Biochemist: Our starting design is a nanobody against a DUF503 domain-containing protein from Chloroflexota.

The target is: MVTISVLLTLHLPGVRSLKEKRAVVRSLTARLRGRLDLSAAEVGAQDQPRRAQIGFAVVSGDLATARRLAAEAQRFAAGELIGRAEIIDRAIEESVLHPD

The nanobody is: QVQLVETGGGLVQPGGSLRLSCTASGYSYDDYSDNWVRQAPGKGLEWLSGISRFTGRIYYVDSVKGRFTISRDNAKNTLYLQMNSLQPDDTAVYFCARPGYDLETGTLTTYWGQGTQVTVSS

Folding the sequences together gives this model.
């Protein structure tokens, strides 16, 4: 089993309130879950209106498939955030678990 | 290096139609997504529609659903936007944008065209 976790740190320069930020974040996370069948959530900076940290994870039986799914999700996020946010940092971790 | 060139803009009357094209040149080894984005005079960028290279999924912002249709011709390396029922508030510079991902380095880079002007006026 292969898992890839991605942490996106976002800057939202046009957002003036936590309500506006939550709308952007909720839309992105819902689309990651619904369109790409990923686990996705806001995981940090919840109290900052112009910052967000979005985590998502993919799981697959093989590393190549997991990498392509994670790359697709990042491209999807980059496209969807145009005009609303900038991705200012990305942290990526790959984990492999073998059954005994 | 990928270069993107938009064509097909122009002046149309309200209710009219236009078809925009975005032709890519240069080699891109990495997977990518193609998007249409517009910028009205004095406004920020507005994402409109996208198509994923990996999944083939198509998505639209609500304000253009039913009026705009995104498509792609892989043999010509060309992205299209069919725009119907155009209104004055669709007046903008339209860009294609291609987020690309390098699977070996993990680099995420978005390529942009120079834009094509669409004007909807009586």
């Amino acid at each position: 089993m292969v898992t890839i976790s991605v942490l996106l740190t976002l800057h939202l320069p046009g957002v003036r309130s936590l309500k506006e930020k939550r709308a952007v974040v909720r839309s992105l996370t819902a689309r990651l879950r619904g369109r790409l069948d990923l686990s996705a959530a806001e995981v940090g900076a919840q109290d900052q209106p112009r910052r967000a940290q979005i985590g998502f994870a993919v799981v697959s039986g093989d590393l190549a498939t997991a990498r392509r799914l994670a790359a697709e999700a990042q491209r999807f996020a980059a496209g969807e955030l145009i005009g609303r946010a900038e991705i200012i940092d990305r942290a990526i971790e790959e984990s492999v678990l073998h059954p005994d | 290096q990928v270069q993107l060139v938009e064509t097909g803009g122009g002046l149309v009357q309200p209710g009219g139609s236009l078809r925009l094209s975005c032709t890519a040149s240069g080699y891109s080894y990495d997977d990518y997504s193609d998007n249409w984005v517009r910028q009205a005079p004095g406004k920020g960028l507005e994402w409109l529609s996208g198509i994923s290279r990996f999944t083939g999924r198509i998505y639209y912002v609500d304000s253009v659903k039913g009026r705009f249709t995104i498509s792609r011709d892989n043999a010509k390396n060309t992205l299209y936007l069919q725009m119907n029922s155009l209104q004055p508030d669709d007046t903008a510079v339209y860009f294609c944008a291609r987020p690309g991902y390098d699977l070996e380095t993990g680099t995420l880079t978005t390529y942009w065209g120079q834009g094509t002007q669409v004007t909807v006026s009586s």

Numbering runs sequentially along each chain, without an antibody scheme. How does the binder sit?

Structural biologist: All structures and binding outcomes here are computed estimates, and none has been measured. The binder lies across a largely helical, arginine-rich surface. CDR3 covers target Ala71, Gln74, Arg75 and Ala78 and reaches Arg90 on a strand. CDR2 meets target Arg35, Arg68, Glu72 and Phe76, while the framework surrounds target Ile82 in a loop. I flag target residues as such; the rest are the binder's.

Biochemist: Each step modifies the incumbent, the best design so far. What does Gly106Asp do in CDR3?

Structural biologist: Predicted binding is weaker. The glycine backbone hydrogen-bonds to target Arg90. An acid might seem a natural partner for that arginine, but the variant cannot be placed reliably, so the cause is unclear.

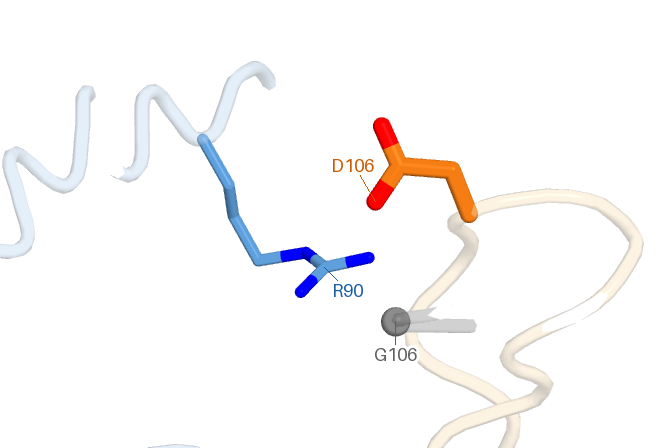
Gly106Asp overlaid on the earlier pose near target Arg90, with the old residue gray, the new orange and the target blue. These views use one predicted model apiece and draw its polar contacts as dashes; a bond that most other predictions lack is treated as absent in the text.

Biochemist: And Tyr32Gln in CDR1?

Structural biologist: It comes out far behind in the prediction. Tyr32 only grazes target Arg75, and the variant has no dependable pose. The ring may support its own loop, since so slight a contact hardly explains the loss.

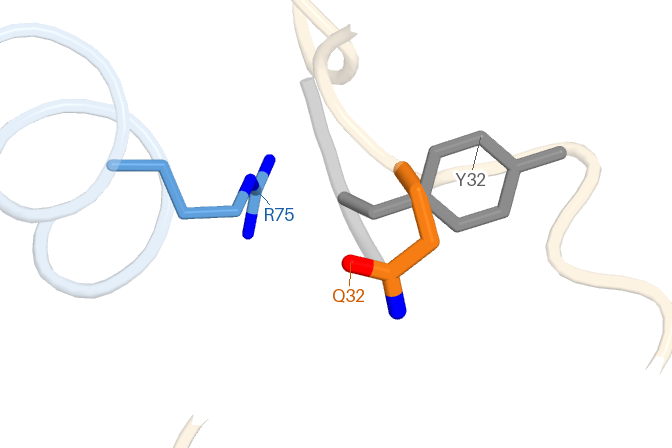
Tyr32Gln on the earlier pose, beside target Arg75.

Biochemist: What about Asp31Val + Arg57Asp?

Structural biologist: The pair is expected to reduce affinity. In the incumbent, CDR1's Asp31 rests against target Arg75, and CDR2's Arg57 hydrogen-bonds to the backbone of target Arg35. The variant's placement is uncertain, and neither change can be blamed alone.

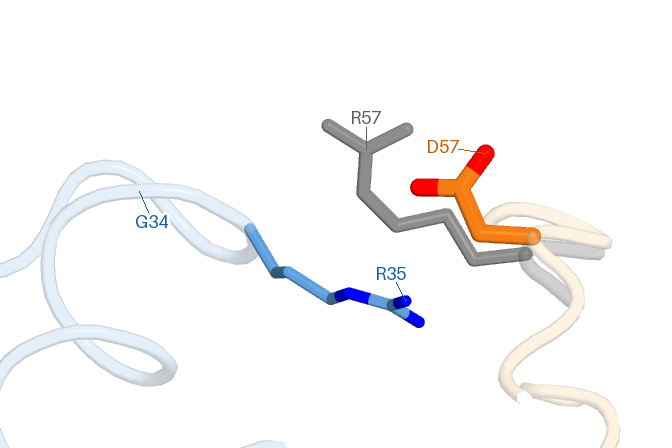
Arg57Asp on the earlier pose, with target Gly34 and Arg35.

Biochemist: How does Thr107Gln fare in CDR3?

Structural biologist: It falls behind in the prediction. Thr107 merely brushes target Arg90, and with no trustworthy pose for the longer glutamine, the contacts offer no explanation.

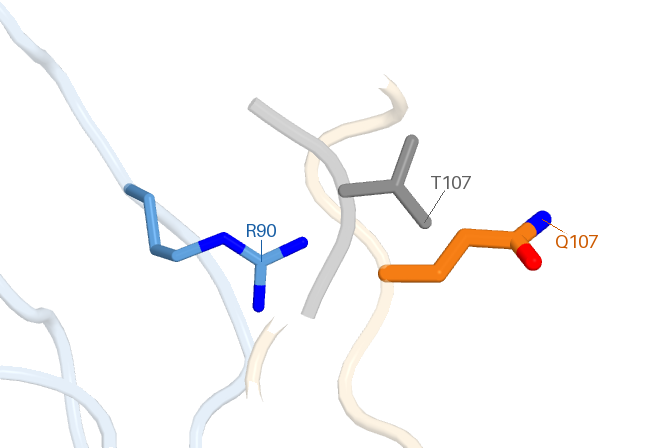
Thr107Gln beside target Arg90.

Biochemist: And Thr107Tyr?

Structural biologist: Predicted binding is again weaker, and the pose unresolved. Both replacements are larger than threonine and lack its branching near the backbone, so its compact shape may suit the loop.

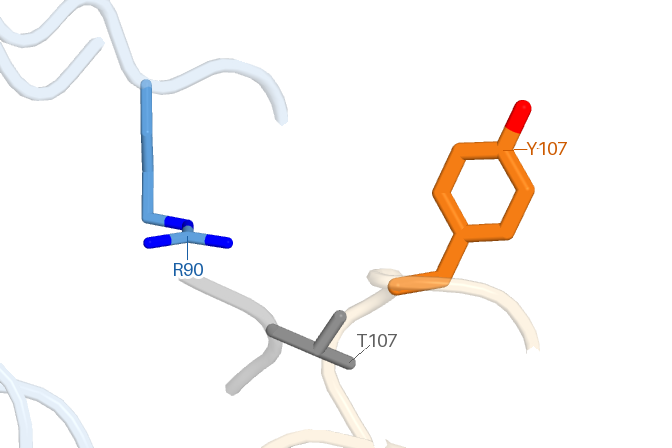
Thr107Tyr on the earlier pose, near target Arg90.

Biochemist: What happens with Ala97Lys, at the base of CDR3?

Structural biologist: It is expected to reduce affinity sharply. Ala97 lightly touches target Ile82. A long, charged side chain probably fits poorly by that hydrophobic residue, though there is no reliable pose to confirm it.

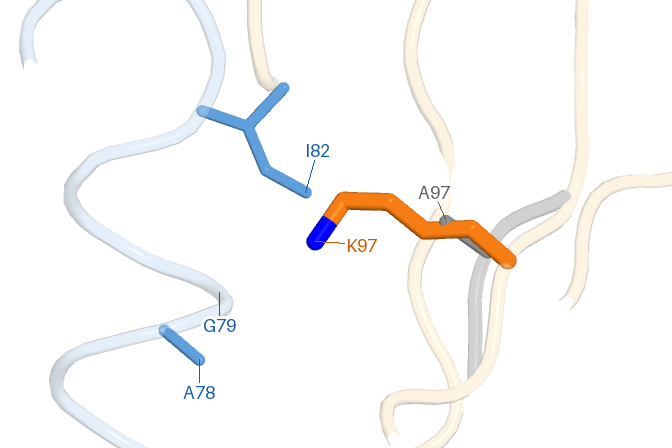
Ala97Lys on the earlier pose, with target Ala78, Gly79 and Ile82.

Biochemist: What about Arg57Tyr + Gly106Asn?

Structural biologist: Predicted binding is much stronger, and this replaces the start as incumbent. Tyr57 lies against target Arg35 in place of the old backbone hydrogen bond. Asn106 keeps the backbone bond to target Arg90 and adds contact with target Ile92, while Leu108 gains target Ala78. Added packing and one less positive charge near an arginine could both help, but this step cannot separate the changes.

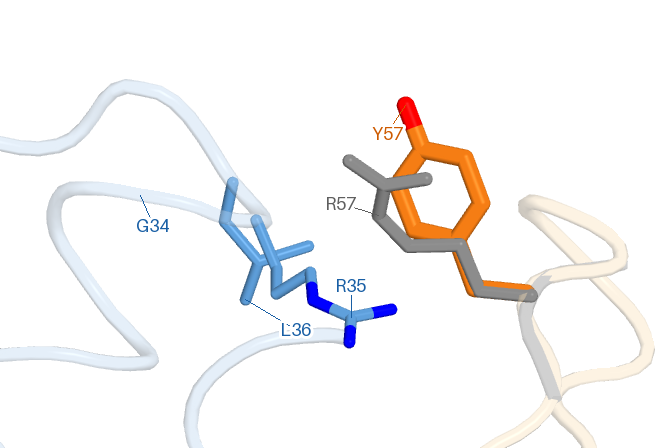
Arg57Tyr with target Gly34, Arg35 and Leu36.

Biochemist: On that background, what does Tyr32Asp do?

Structural biologist: It comes out behind in the prediction. The faint touch on target Arg75 gives way to no stable contact, although Tyr57 gains a hydrogen bond to target Arg35. As with glutamine, I suspect the loop misses the ring's support.

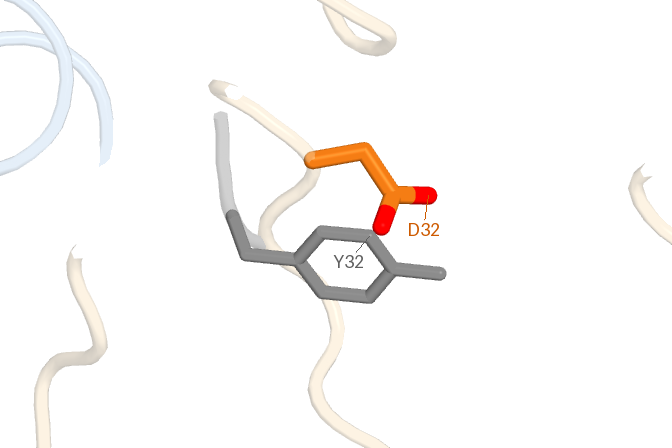
Tyr32Asp, with the old binder overlaid on the new pose and no target residue near enough to draw.

Biochemist: And Tyr101Phe in CDR3?

Structural biologist: Predicted binding is weaker. Phenylalanine still sits against target Ala71, Gln74 and Arg75, but the hydrogen bond to that glutamine disappears. Since only the hydroxyl is removed, the bond probably matters.

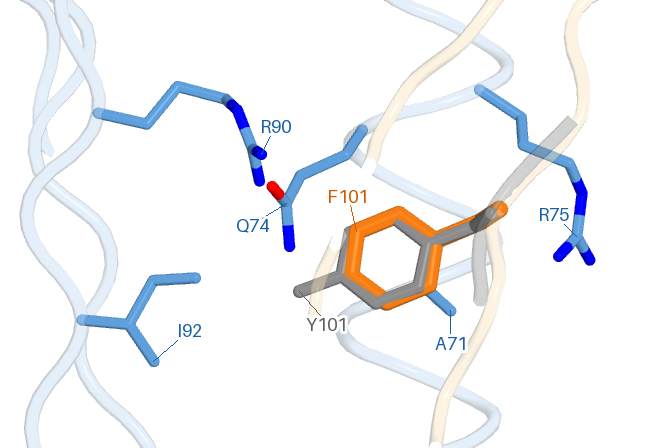
Tyr101Phe among target Ala71, Gln74 and Arg75.

Biochemist: How about Pro99Ile, in the same loop?

Structural biologist: It comes out ahead in the prediction and is carried forward. Isoleucine contacts target Arg75 and Ala78, as proline does, perhaps fitting the helix better or freeing the backbone. Elsewhere, Trp47 gains target Gly79, Leu108 loses target Ala78, and Lys65 comes near the like-charged target Arg35, so the contacts give a mixed account.

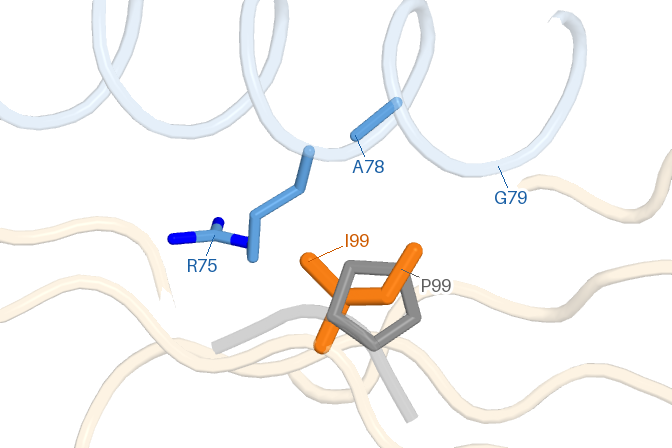
Pro99Ile with target Arg75, Ala78 and Gly79.

Biochemist: What does Leu108Ile do?

Structural biologist: Predicted binding is about the same, so the incumbent stays. In CDR3, leucine touches target Gln74, Arg75 and Arg90, whereas isoleucine keeps only the last. A new hydrogen bond from the Tyr60 backbone to target Arg31 may compensate.

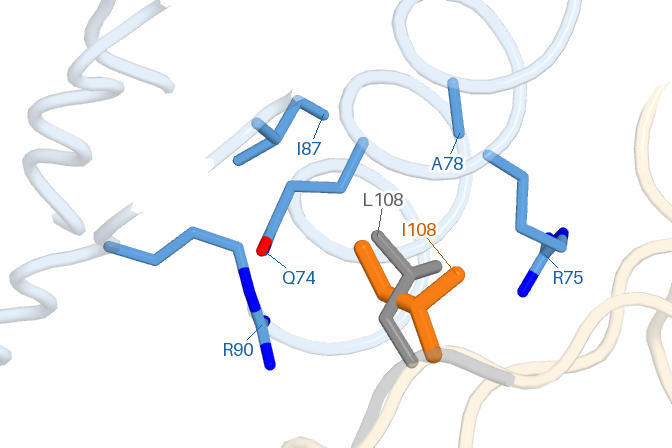
Leu108Ile near target Gln74, Arg75 and Arg90.

Biochemist: And Gly100Glu in CDR3?

Structural biologist: It is expected to enhance affinity, and joins the incumbent. Both residues only skim target Arg75, and Tyr57 loses a contact with target Leu36, so the contacts don't explain the gain. Negative charge may suit this arginine-rich surface, but Glu100 shows no salt bridge.

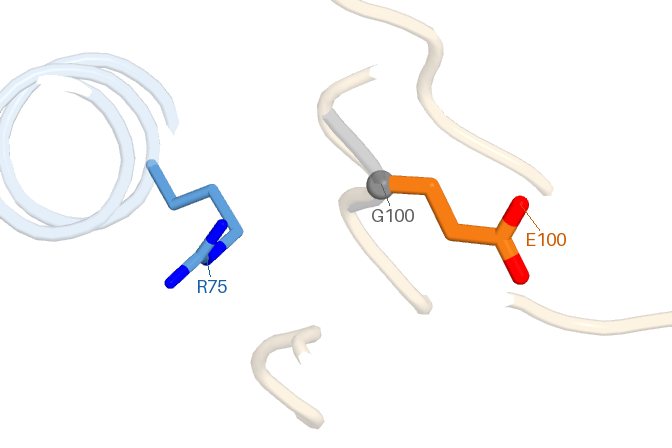
Gly100Glu beside target Arg75.

Biochemist: What happens with Tyr101Ser?

Structural biologist: Predicted binding weakens. Serine touches and hydrogen-bonds to target Arg75 but gives up target Ala71 and Gln74, and Phe54 loses target Glu72. Trp47 and Tyr60 gain contacts, apparently too little to replace the ring's reach across the helix.

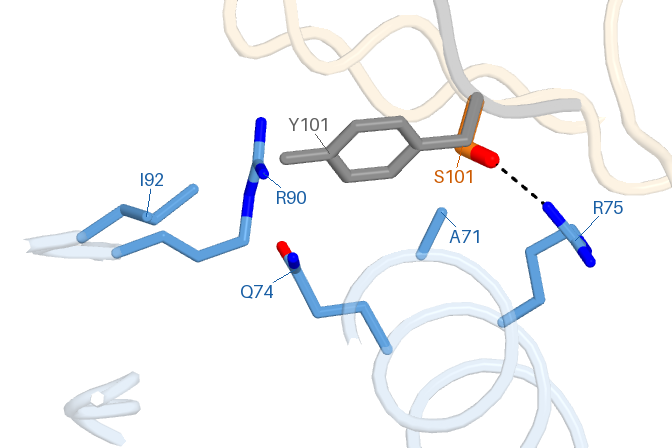
Tyr101Ser with target Ala71, Gln74 and Arg75.

Biochemist: And Tyr101Leu + Leu103Ile?

Structural biologist: Together they come out behind in the prediction. Leu101 retains packing against target Ala71 and Gln74 but loses the hydrogen bond and target Arg75. Ile103 still meets target Arg67. Among other shifts, Asp31's salt bridge moves from target Arg68 to Arg75. Losing tyrosine is a plausible cause, though this step doesn't isolate it.

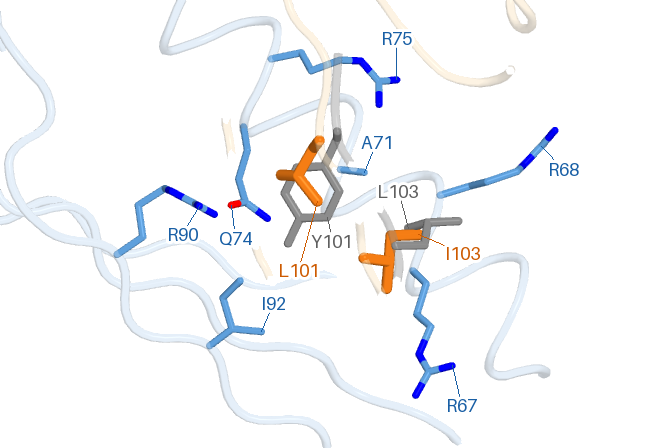
Tyr101Leu + Leu103Ile near target Arg67, Ala71, Gln74 and Arg75.

Biochemist: What about Thr55Asn in CDR2?

Structural biologist: The prediction is essentially level, and threonine stays. Thr55 touches and hydrogen-bonds to target Glu72, while asparagine only brushes target Leu36 and Glu72. That bond seems dispensable, perhaps because Ser52 also bonds to the glutamate.

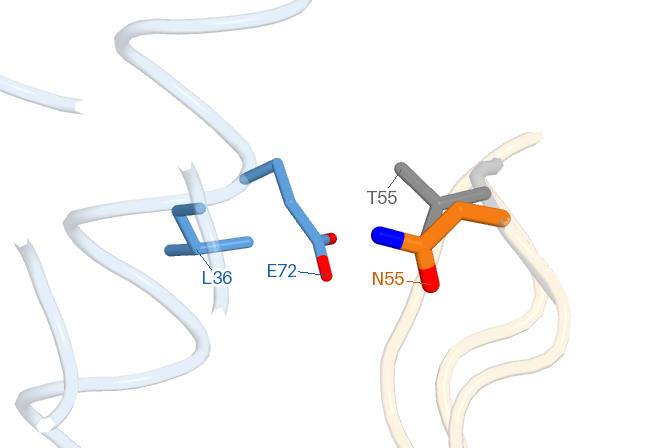
Thr55Asn with target Leu36 and Glu72.

Biochemist: How does Leu103Arg fare?

Structural biologist: Predicted binding is far weaker. Leu103 in CDR3 lies against target Arg67, so the change could bring two positive charges together. Repulsion is only an inference, as the variant has no convincing placement.

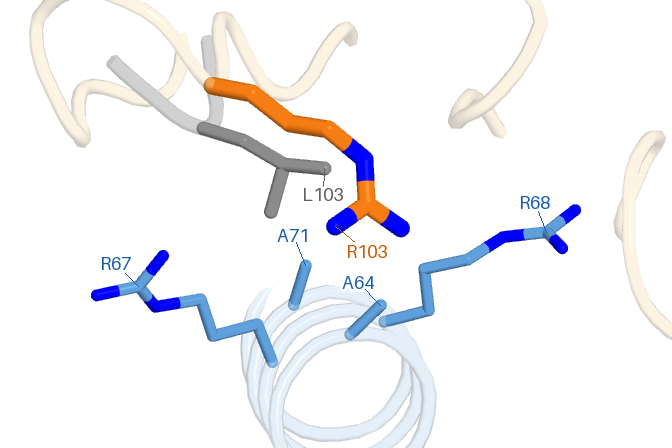
Leu103Arg on the earlier pose, with target Ala64, Arg67, Arg68 and Ala71.

Biochemist: And Tyr101Asp?

Structural biologist: It is expected to reduce affinity greatly. Aspartate keeps target Ala71 and forms a salt bridge with target Arg90, but loses target Gln74 and Arg75. Asp31, Phe54 and Asn106 also lose contacts. The new charge pair apparently cannot replace the ring's packing.

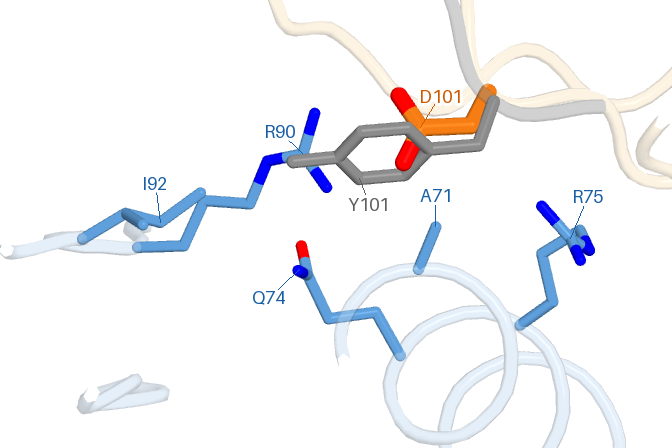
Tyr101Asp among target Ala71, Gln74, Arg75 and Arg90.

Biochemist: What about Phe54Glu + Ile99Gln?

Structural biologist: That lands far behind in the prediction. In the incumbent, CDR2's Phe54 covers target Arg68, Leu69 and Glu72, and Ile99 meets target Arg75 and Ala78. Making both polar probably sacrifices hydrophobic packing, but the pose is uncertain and their separate effects unknown.

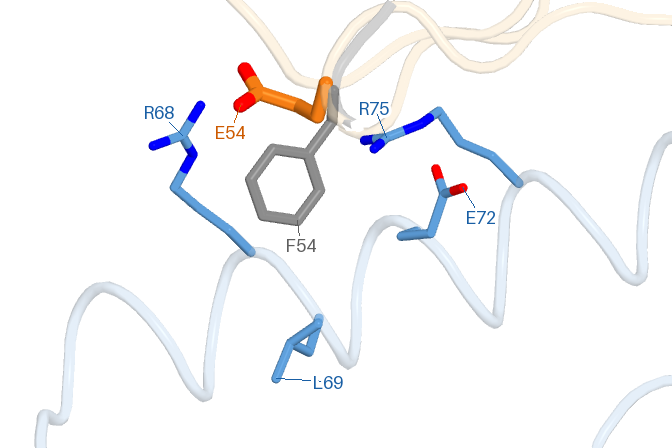
Phe54Glu on the earlier pose, with target Arg68, Leu69, Glu72 and Arg75.

Biochemist: And Tyr101Asn?

Structural biologist: Predicted binding is much weaker. Like serine, asparagine touches and hydrogen-bonds to target Arg75 while abandoning target Ala71 and Gln74, and Phe54 loses target Glu72. Here Leu103 also comes away from target Arg67, which may explain the larger drop.

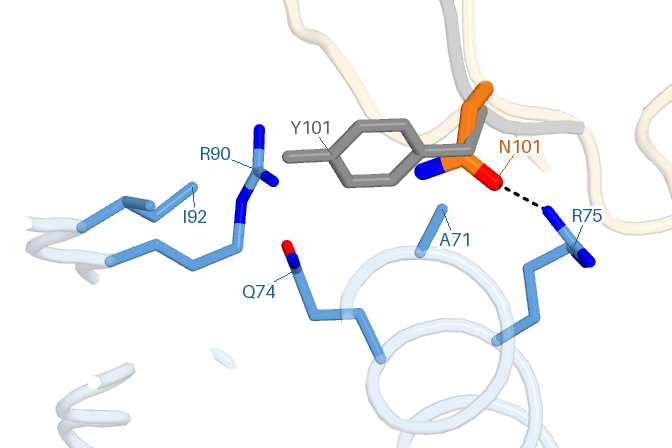
Tyr101Asn with target Ala71, Gln74 and Arg75.

Biochemist: Which design is best overall?

Structural biologist: The one carrying Arg57Tyr + Pro99Ile + Gly100Glu + Gly106Asn. Its predicted binding is far stronger than the start's, and its interface is modelled with confidence.

Its sequence is: QVQLVETGGGLVQPGGSLRLSCTASGYSYDDYSDNWVRQAPGKGLEWLSGISRFTGYIYYVDSVKGRFTISRDNAKNTLYLQMNSLQPDDTAVYFCARIEYDLETNTLTTYWGQGTQVTVSS

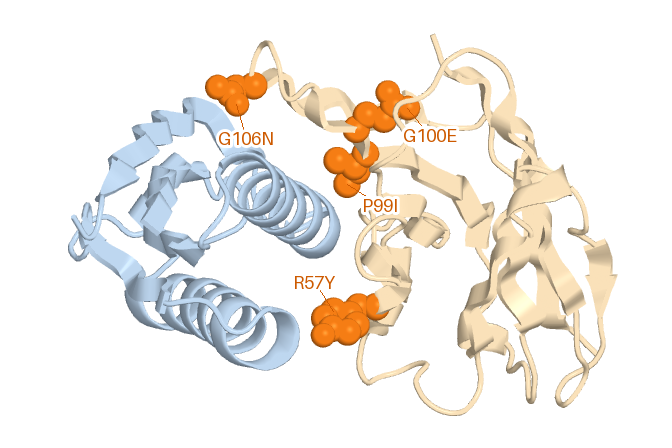
The whole final complex, target pale blue and binder pale orange, with side chains that differ from the start as orange spheres.

Biochemist: So what does this target want from a binder?

Structural biologist: The predictions favor aromatic and aliphatic side chains along the target's helical stretch from Arg67 to Ala78. Tyrosine at 101 is the clearest case, combining broad packing with a hydrogen bond to target Gln74. Phe54, Ile99 and Leu103 extend that packing, and Leu108 spans target Arg75 and Arg90. Val37, Leu45 and Trp112 enclose target Ile82, although no step tests them.

They also favor Tyr57 with Asn106 as a pair, glutamate at 100, and keeping Tyr32, Ala97 and Thr107 despite their slight contacts. Asparagine at 55 and isoleucine at 108 are tolerated.

They disfavor long, positive side chains at 97 and 103, replacing Tyr101, and making 54 and 99 polar together. Nor do the target's arginines make acids generally useful: glutamate at 100 is expected to enhance affinity, but aspartate at 32, 101 or 106 is expected to reduce it.